A binding site spread across helices poses a mixed chemical problem: an antibody has to cover aliphatic and aromatic side chains, fit against glycines that offer only backbone, and accommodate the polar groups among them. The target here, an HPt domain-containing protein from a Rhodospirillaceae bacterium, presented such a surface to an antibody Fv.

Target sequence: MASEPGPAIDLDHLGIYTQGNRDLELELLTMFLPNAQGYVDAMAEQAEVVHDSEAWWMSAHSLKGVSLGVGAGQLAELAEAAELLRDGAAHRRQEQIAALRSALERVRRFVAELG

Starting Fv: VH: QVQLVQSGAEVKKPGASVKVSCKASGYTDTDYDLSWVRQAPGQGLEWMGWIIPKSGHTNYAQKLQGRVTMTTDTSTSTAYMELRSLRSDDTAVYYCARLNGRFFWFDGLWGRGTLVTVSS VL: DIQMTQSPSSVSASVGDRVTITCRASQGIFIMLAWYQQKPGKAPKLLIYAFSILLSGVPSRFSGSGSGTDFTLTISSLQPEDFATYYCQQTFNLTVTFGGGTKVEIK

Computed backbone of the complex, before any changes:
Amino acid sequence: MASEPGPAIDLDHLGIYTQGNRDLELELLTMFLPNAQGYVDAMAEQAEVVHDSEAWWMSAHSLKGVSLGVGAGQLAELAEAAELLRDGAAHRRQEQIAALRSALERVRRFVAELG
Amino acid sequence: QVQLVQSGAEVKKPGASVKVSCKASGYTDTDYDLSWVRQAPGQGLEWMGWIIPKSGHTNYAQKLQGRVTMTTDTSTSTAYMELRSLRSDDTAVYYCARLNGRFFWFDGLWGRGTLVTVSS
Amino acid sequence: DIQMTQSPSSVSASVGDRVTITCRASQGIFIMLAWYQQKPGKAPKLLIYAFSILLSGVPSRFSGSGSGTDFTLTISSLQPEDFATYYCQQTFNLTVTFGGGTKVEIK
Repeated sequence: MASEPGPAIDLDHLGIYTQGNRDLELELLTMFLPNAQGYVDAMAEQAEVVHDSEAWWMSAHSLKGVSLGVGAGQLAELAEAAELLRDGAAHRRQEQIAALRSALERVRRFVAELG
Repeated sequence: QVQLVQSGAEVKKPGASVKVSCKASGYTDTDYDLSWVRQAPGQGLEWMGWIIPKSGHTNYAQKLQGRVTMTTDTSTSTAYMELRSLRSDDTAVYYCARLNGRFFWFDGLWGRGTLVTVSS
Repeated sequence: DIQMTQSPSSVSASVGDRVTITCRASQGIFIMLAWYQQKPGKAPKLLIYAFSILLSGVPSRFSGSGSGTDFTLTISSLQPEDFATYYCQQTFNLTVTFGGGTKVEIK
């Protein structure tokens, strides 16, 4: 039994804010996906910067915040880890981008199955 | 009870500096940014910047870049905002406010404000 | 910086009236918009976050709508205690901009 990551979206968490309104949940998640993708893509543009990258950190911090907001726990954890790479090696940043993209795809599939 | 307690009113001359404190109580285990917002008499709200108390990372409003410094002392749960080279148009009430790390909105926890008067 | 254009700057209305206040962002801000109420001598009070989500304890006569660049706060039936100044606020890309405010006066 390999351990599984938590759910792609914690609907109990999101439900605190939406009061269980599924249409609102789907609307928020559908708007979340392209914005989260935009943050990951912005980080990827900074992956090869050899110095401290404020732009990398800003995108990672933004992604963490919106992920926590919608209950995307794995994305939030990976974004927090990405914050620590603002002056990290390019190969570590590239590995983190791959992990973020994989986690974002999990969320995308979850949202597709929800609706 | 979760509270933000600010230092008292100050009167300063142009060219001086002011350092306002904001002591947090009742929260230490959440992802919050602490923001400073000021309001000149009869005017709207103006964001000054935020600090992440856990890491010390800051982001300042562009118009204040170079004149403002925000710091934290985690041992006392106190944040500080220092504004230098004061001018008369820095006269305002200065608020500290909690910026929620989820979607980054001010979640209803504000200090009562600190009046800073800058006059010659 | 992202500019927030809030209108009207003031409105005078009677108890029971529907009041609408608009904010326009100079660029898309996703859902990163909140509405605040401020009474004289007090710190601002959050009403709505994520453009449309009503904070627990805020009366249901308040509602938010919009997305992208254009947002609206609606008070469906104005009450005497709603006399205040209202501000919109964006936090897109970790910067914060407030609208200029709308003073609501009850007659």

All structures and binding outcomes were computational estimates, and none was measured. Each trial was compared with the template, the best design up to that point. Numbering is sequential along each chain, and residues without a heavy-chain or light-chain label belong to the target.

## Trial 1

Heavy-chain D33S and H57P with light-chain Y49F were predicted to weaken binding greatly. In the template, heavy-chain D33 (CDR-H1) grazed H61, heavy-chain H57 (CDR-H2) rested against W57, and light-chain framework Y49 met Y17. The variant could not be placed reliably on the target, so the loss could not be traced to a particular mutation.

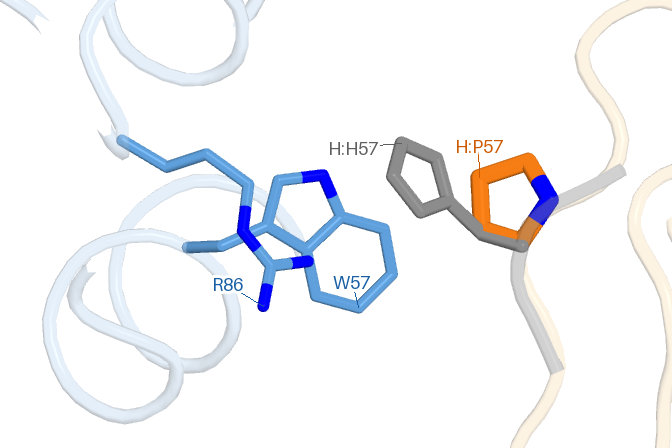
Heavy-chain H57P is overlaid on the template's pose near W57 and R86, with the old side chain gray, the new one orange and target residues blue. Throughout, dashed lines are the polar contacts of just the one model drawn; the text counts only contacts that most of the models share.

## Trial 2

Light-chain S52F, I53T and F92Q were together computed to be strongly unfavorable. In CDR-L2, light-chain S52 had brushed L24 and light-chain I53 had lain against Y17, while light-chain F92 in CDR-L3 only just reached N35 and Y39. No dependable model of the new contacts emerged.

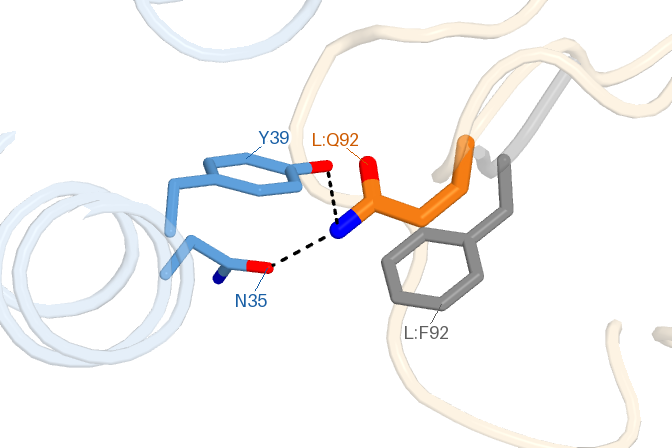
Light-chain F92Q is shown with N35 and Y39.

## Trial 3

Light-chain L94F, in CDR-L3, was predicted to weaken binding. The leucine had nestled against W57, M58 and H61. A larger, rigid ring may have fitted that space poorly, although the variant's pose was too uncertain to show this.

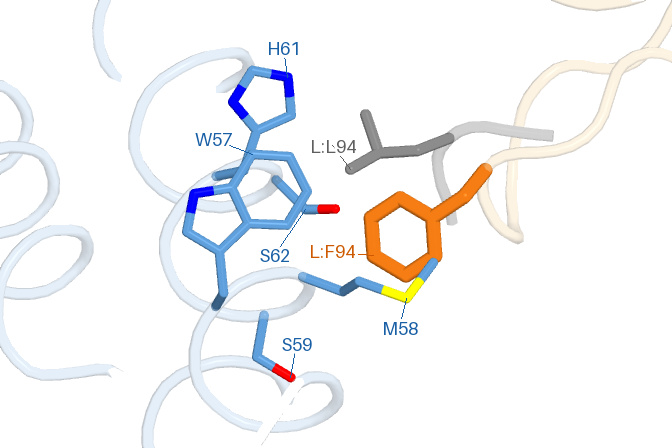
Light-chain L94F is shown among W57, M58, H61 and S62.

## Trial 4

The heavy-chain H57R variant was predicted to bind more weakly. The mutation replaced a compact ring lying on W57 with a long, flexible cation. Lost ring packing was a plausible cause, but the position of the arginine remained unresolved.

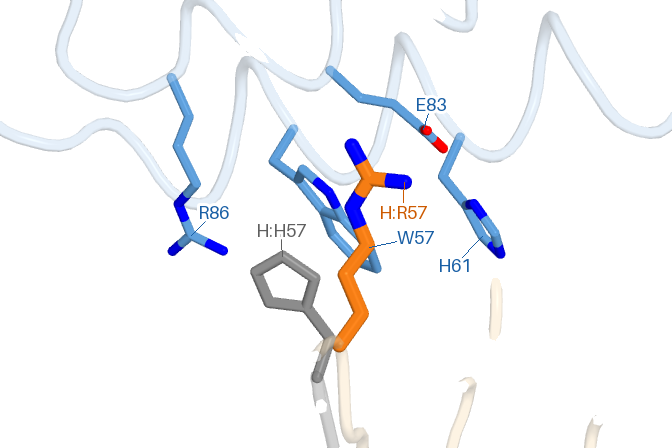
Heavy-chain H57R is overlaid on the template's pose beside W57, H61, E83 and R86.

## Trial 5

Heavy-chain F104N with light-chain I53T was computed to be unfavorable. The CDR-H3 phenylalanine had covered H61 and G65, and the isoleucine had contacted Y17. Both replacements were smaller and more polar, which may have reduced hydrophobic burial, but there was no trustworthy pose to inspect. The starting design remained the template.

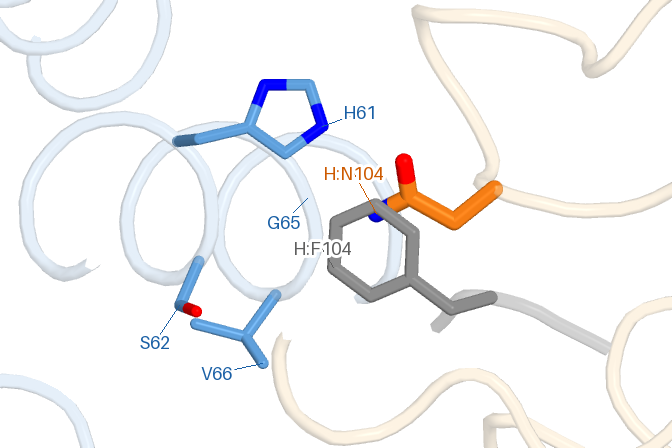
Heavy-chain F104N is shown with H61, S62, G65 and V66.

## Trial 6

Light-chain S52R and F92Q were predicted to strengthen binding. Where the serine had only brushed L24, the arginine packed against it and formed a salt bridge with E27. The glutamine replaced marginal phenyl contacts with hydrogen bonds to N35 and Y39, and neighboring light-chain N93 gained a hydrogen bond to Y39.

Both mutations appeared to supply partners for polar target groups, though their contributions were not separated. Light-chain F92Q had also been part of the losing combination in trial 2, illustrating how little a grouped result says about one member. Both were carried forward.

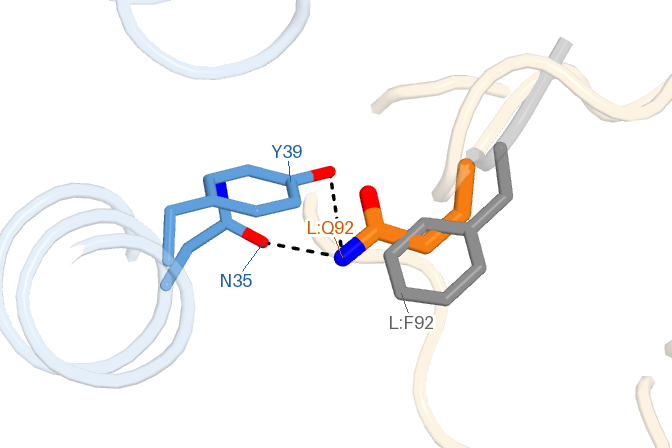
Light-chain F92Q is shown beside N35 and Y39.

## Trial 7

With light-chain L94P, the Fv was predicted to bind more weakly. In the new template the leucine spanned M58, H61 and S62, whereas proline kept only M58. The hydrogen bond from light-chain N93 to Y39 also disappeared, suggesting that proline both shortened the side chain's reach and disturbed the loop.

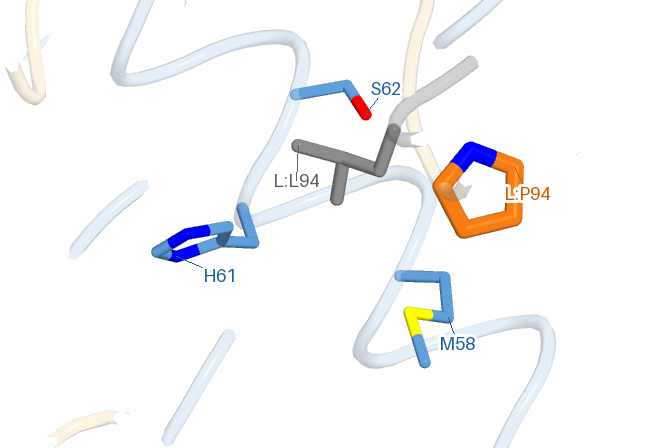
Light-chain L94P is shown with M58, H61 and S62.

## Trial 8

Heavy-chain D33N and F104L, combined with light-chain Y49N, were computed to be highly unfavorable. Heavy-chain D33 had hydrogen-bonded to H61, heavy-chain F104 had lain across H61, S62 and G65, and light-chain Y49 had contacted Y17. Removing a charge and aromatic surface together may have been costly, but the variant had no reliable binding geometry to confirm it.

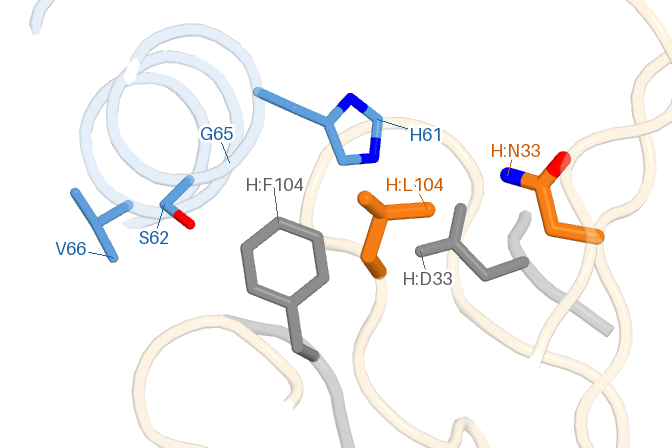
Heavy-chain F104L and D33N are overlaid on the template's pose near H61, S62, G65 and V66.

## Trial 9

Light-chain T95R, in CDR-L3, left predicted binding essentially unchanged. Neither side chain engaged the target consistently. Heavy-chain W105 lost its packing against Y17 and light-chain N93 its hydrogen bond to Y39, without an evident net cost. The mutation was not retained.

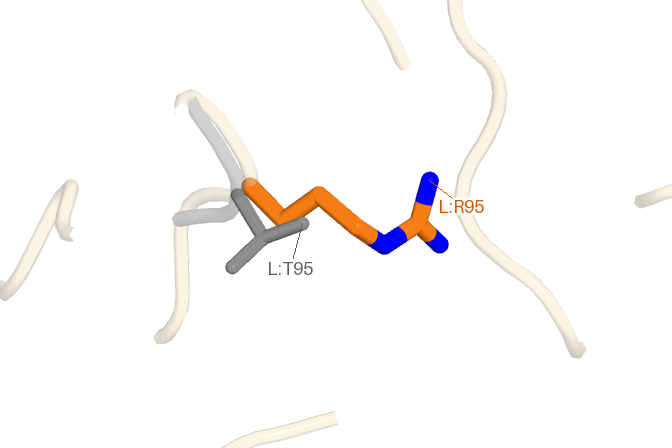
Light-chain T95R is shown with no target residue near enough to draw.

## Trial 10

Heavy-chain D29F and G101Q with light-chain I53T were computed to be favorable. In CDR-H3, the glycine had scarcely reached G65, whereas the glutamine lay against G65 and L68, plausibly filling space over the helix. Heavy-chain position 29 (CDR-H1) made no lasting contact in either form, and light-chain T53 only skimmed I16 and Y17 where isoleucine had packed against Y17.

Elsewhere, heavy-chain F103 gained H13 and I16, and heavy-chain F104 took up contact with Y17 as heavy-chain W105 lost it. Light-chain R52 no longer packed against L24, nor light-chain L94 against S62. No single mutation could be credited, and all three entered the template.

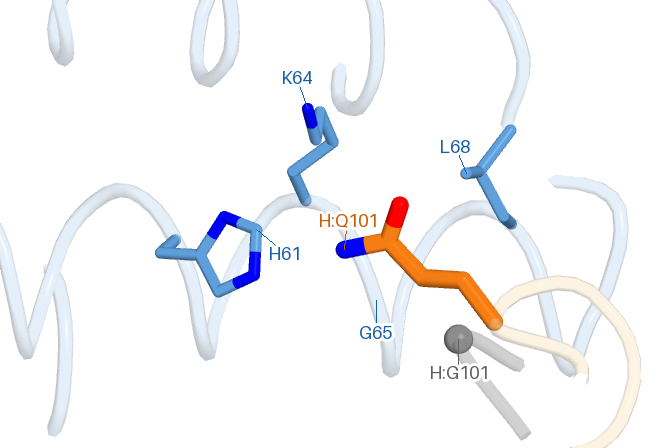
Heavy-chain G101Q is shown with H61, K64, G65 and L68.

## Trial 11

The light-chain L55Q variant was predicted to bind more tightly. This CDR-L2 position made no persistent target contact before or after, so direct contacts did not explain the gain. The effect may have been indirect: light-chain R52 regained L24 and light-chain L94 regained S62, while light-chain Y49 lost Y17. The mutation was kept.

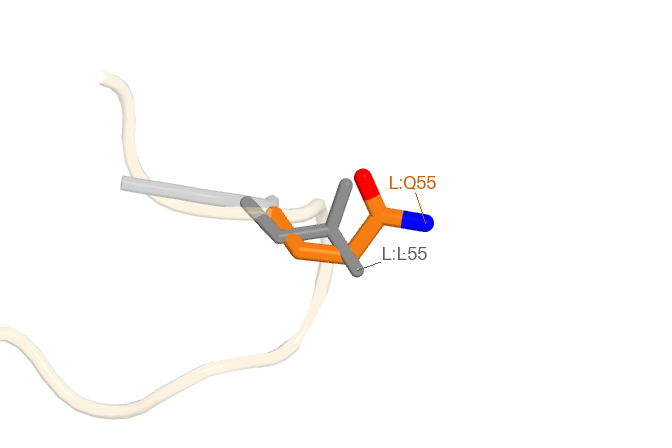
Light-chain L55Q is shown without target residues, none being close enough to draw.

## Trial 12

Heavy-chain F103L with light-chain R52F was predicted to weaken binding sharply. The CDR-H3 phenylalanine had covered H13, I16 and Y17, and the arginine had contacted L24 while pairing with E27. The variant's placement was uncertain, but a phenyl ring could not have preserved that salt bridge.

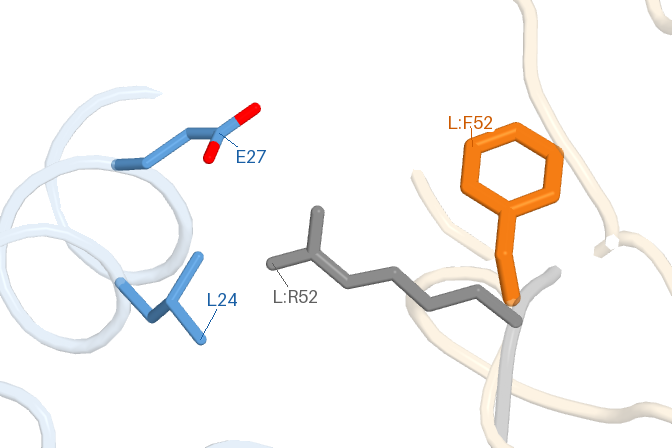
Light-chain R52F is overlaid on the template's pose next to L24 and E27.

## Trial 13

Light-chain L94P, repeated on the updated template, was again computed to be unfavorable. Proline retained M58 but gave up H61 and S62. Light-chain N93 lost its hydrogen bond to Y39, and heavy-chain Q101 its packing against G65. New contact between heavy-chain W105 and H61, and a backbone hydrogen bond between light-chain Q92 and Y39, apparently did not compensate.

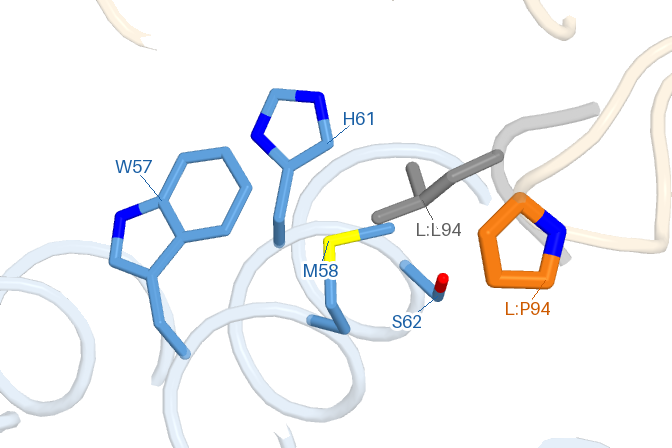
Light-chain L94P is shown among W57, M58, H61 and S62.

## Trial 14

A variant carrying light-chain F51L, T53I and L94I was predicted to bind far more weakly. Light-chain position 51 (CDR-L2) lost a glancing contact with L28, light-chain I53 restored packing against Y17, and light-chain I94 kept the leucine's partners M58, H61 and S62.

These modest local changes did not account for so large a loss, which may instead have reflected a shift of CDR-H3. Heavy-chain Q101 left G65 and L68, and heavy-chain R102 lost its backbone hydrogen bond to H13. Meanwhile, heavy-chain F103 gained G69 and V70, and heavy-chain F104 gained H61.

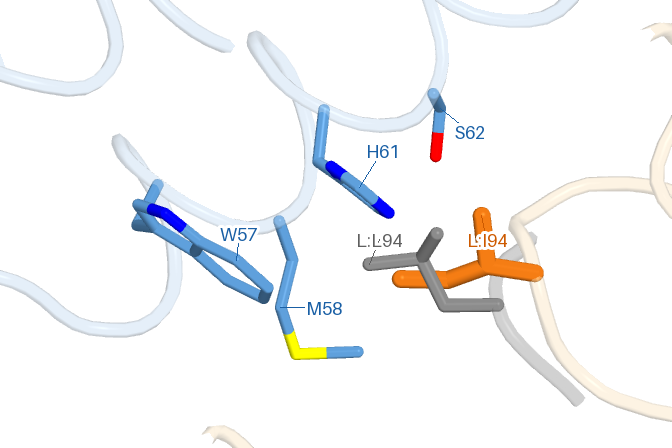
Light-chain L94I is shown with W57, M58, H61 and S62.

## Trial 15

Heavy-chain F103L alone was predicted to weaken binding. Leucine kept I16 and Y17 but lost H13, suggesting that the ring's breadth helped span this patch. The loss was smaller than in trial 12, implying that light-chain R52F had added to the penalty there.

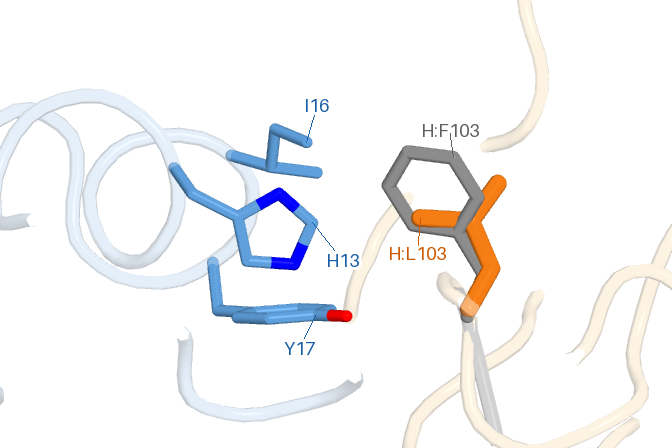
Heavy-chain F103L is shown with H13, I16 and Y17.

## Final design

The best design was the template established in trial 11, which was predicted to bind far more tightly than the starting Fv and had a confidently modelled interface. It carried heavy-chain D29F and G101Q and light-chain S52R, I53T, L55Q and F92Q.

Final Fv: VH: QVQLVQSGAEVKKPGASVKVSCKASGYTFTDYDLSWVRQAPGQGLEWMGWIIPKSGHTNYAQKLQGRVTMTTDTSTSTAYMELRSLRSDDTAVYYCARLNQRFFWFDGLWGRGTLVTVSS VL: DIQMTQSPSSVSASVGDRVTITCRASQGIFIMLAWYQQKPGKAPKLLIYAFRTLQSGVPSRFSGSGSGTDFTLTISSLQPEDFATYYCQQTQNLTVTFGGGTKVEIK

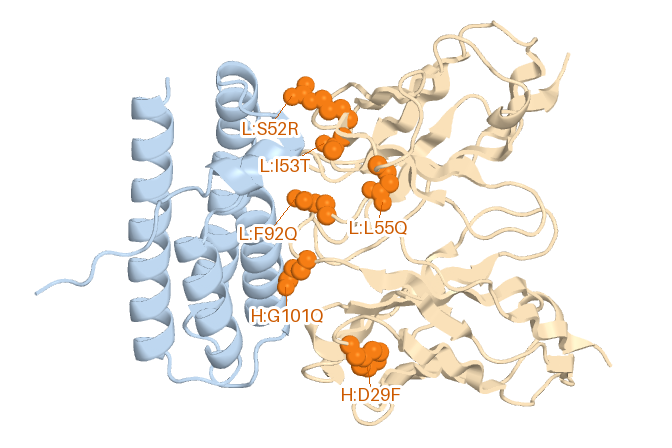
The whole final complex is shown with the target pale blue, the Fv pale orange and the side chains that differ from the start as orange spheres.

## What the predictions favored

The predictions favored a broad aromatic and aliphatic interface. Heavy-chain F103 spanned H13, I16 and Y17, heavy-chain F104 covered Y17, V66, G69 and V70, and heavy-chain W105 lay over S62 and G65. Heavy-chain W50, I52 and H57 gathered around W57, light-chain F30 and I31 covered M31, and a leucine at light-chain 94 reached across M58, H61 and S62.

Around that packing, they favored matched polar groups: arginine at light-chain 52 for E27, amides at light-chain 92 and 93 for the N35 and Y39 patch, and heavy-chain R102 hydrogen-bonded to H13. Glutamine at heavy-chain 101 added packing, though it was tested only in combination, while glutamine at light-chain 55 helped without steady target contact.

The clearest changes to avoid, by prediction, were proline or phenylalanine at light-chain 94, arginine at heavy-chain 57 and leucine at heavy-chain 103. Phenylalanine at light-chain 52 and smaller side chains at heavy-chain 104 also appeared unfavorable, although that evidence came only from combined mutations.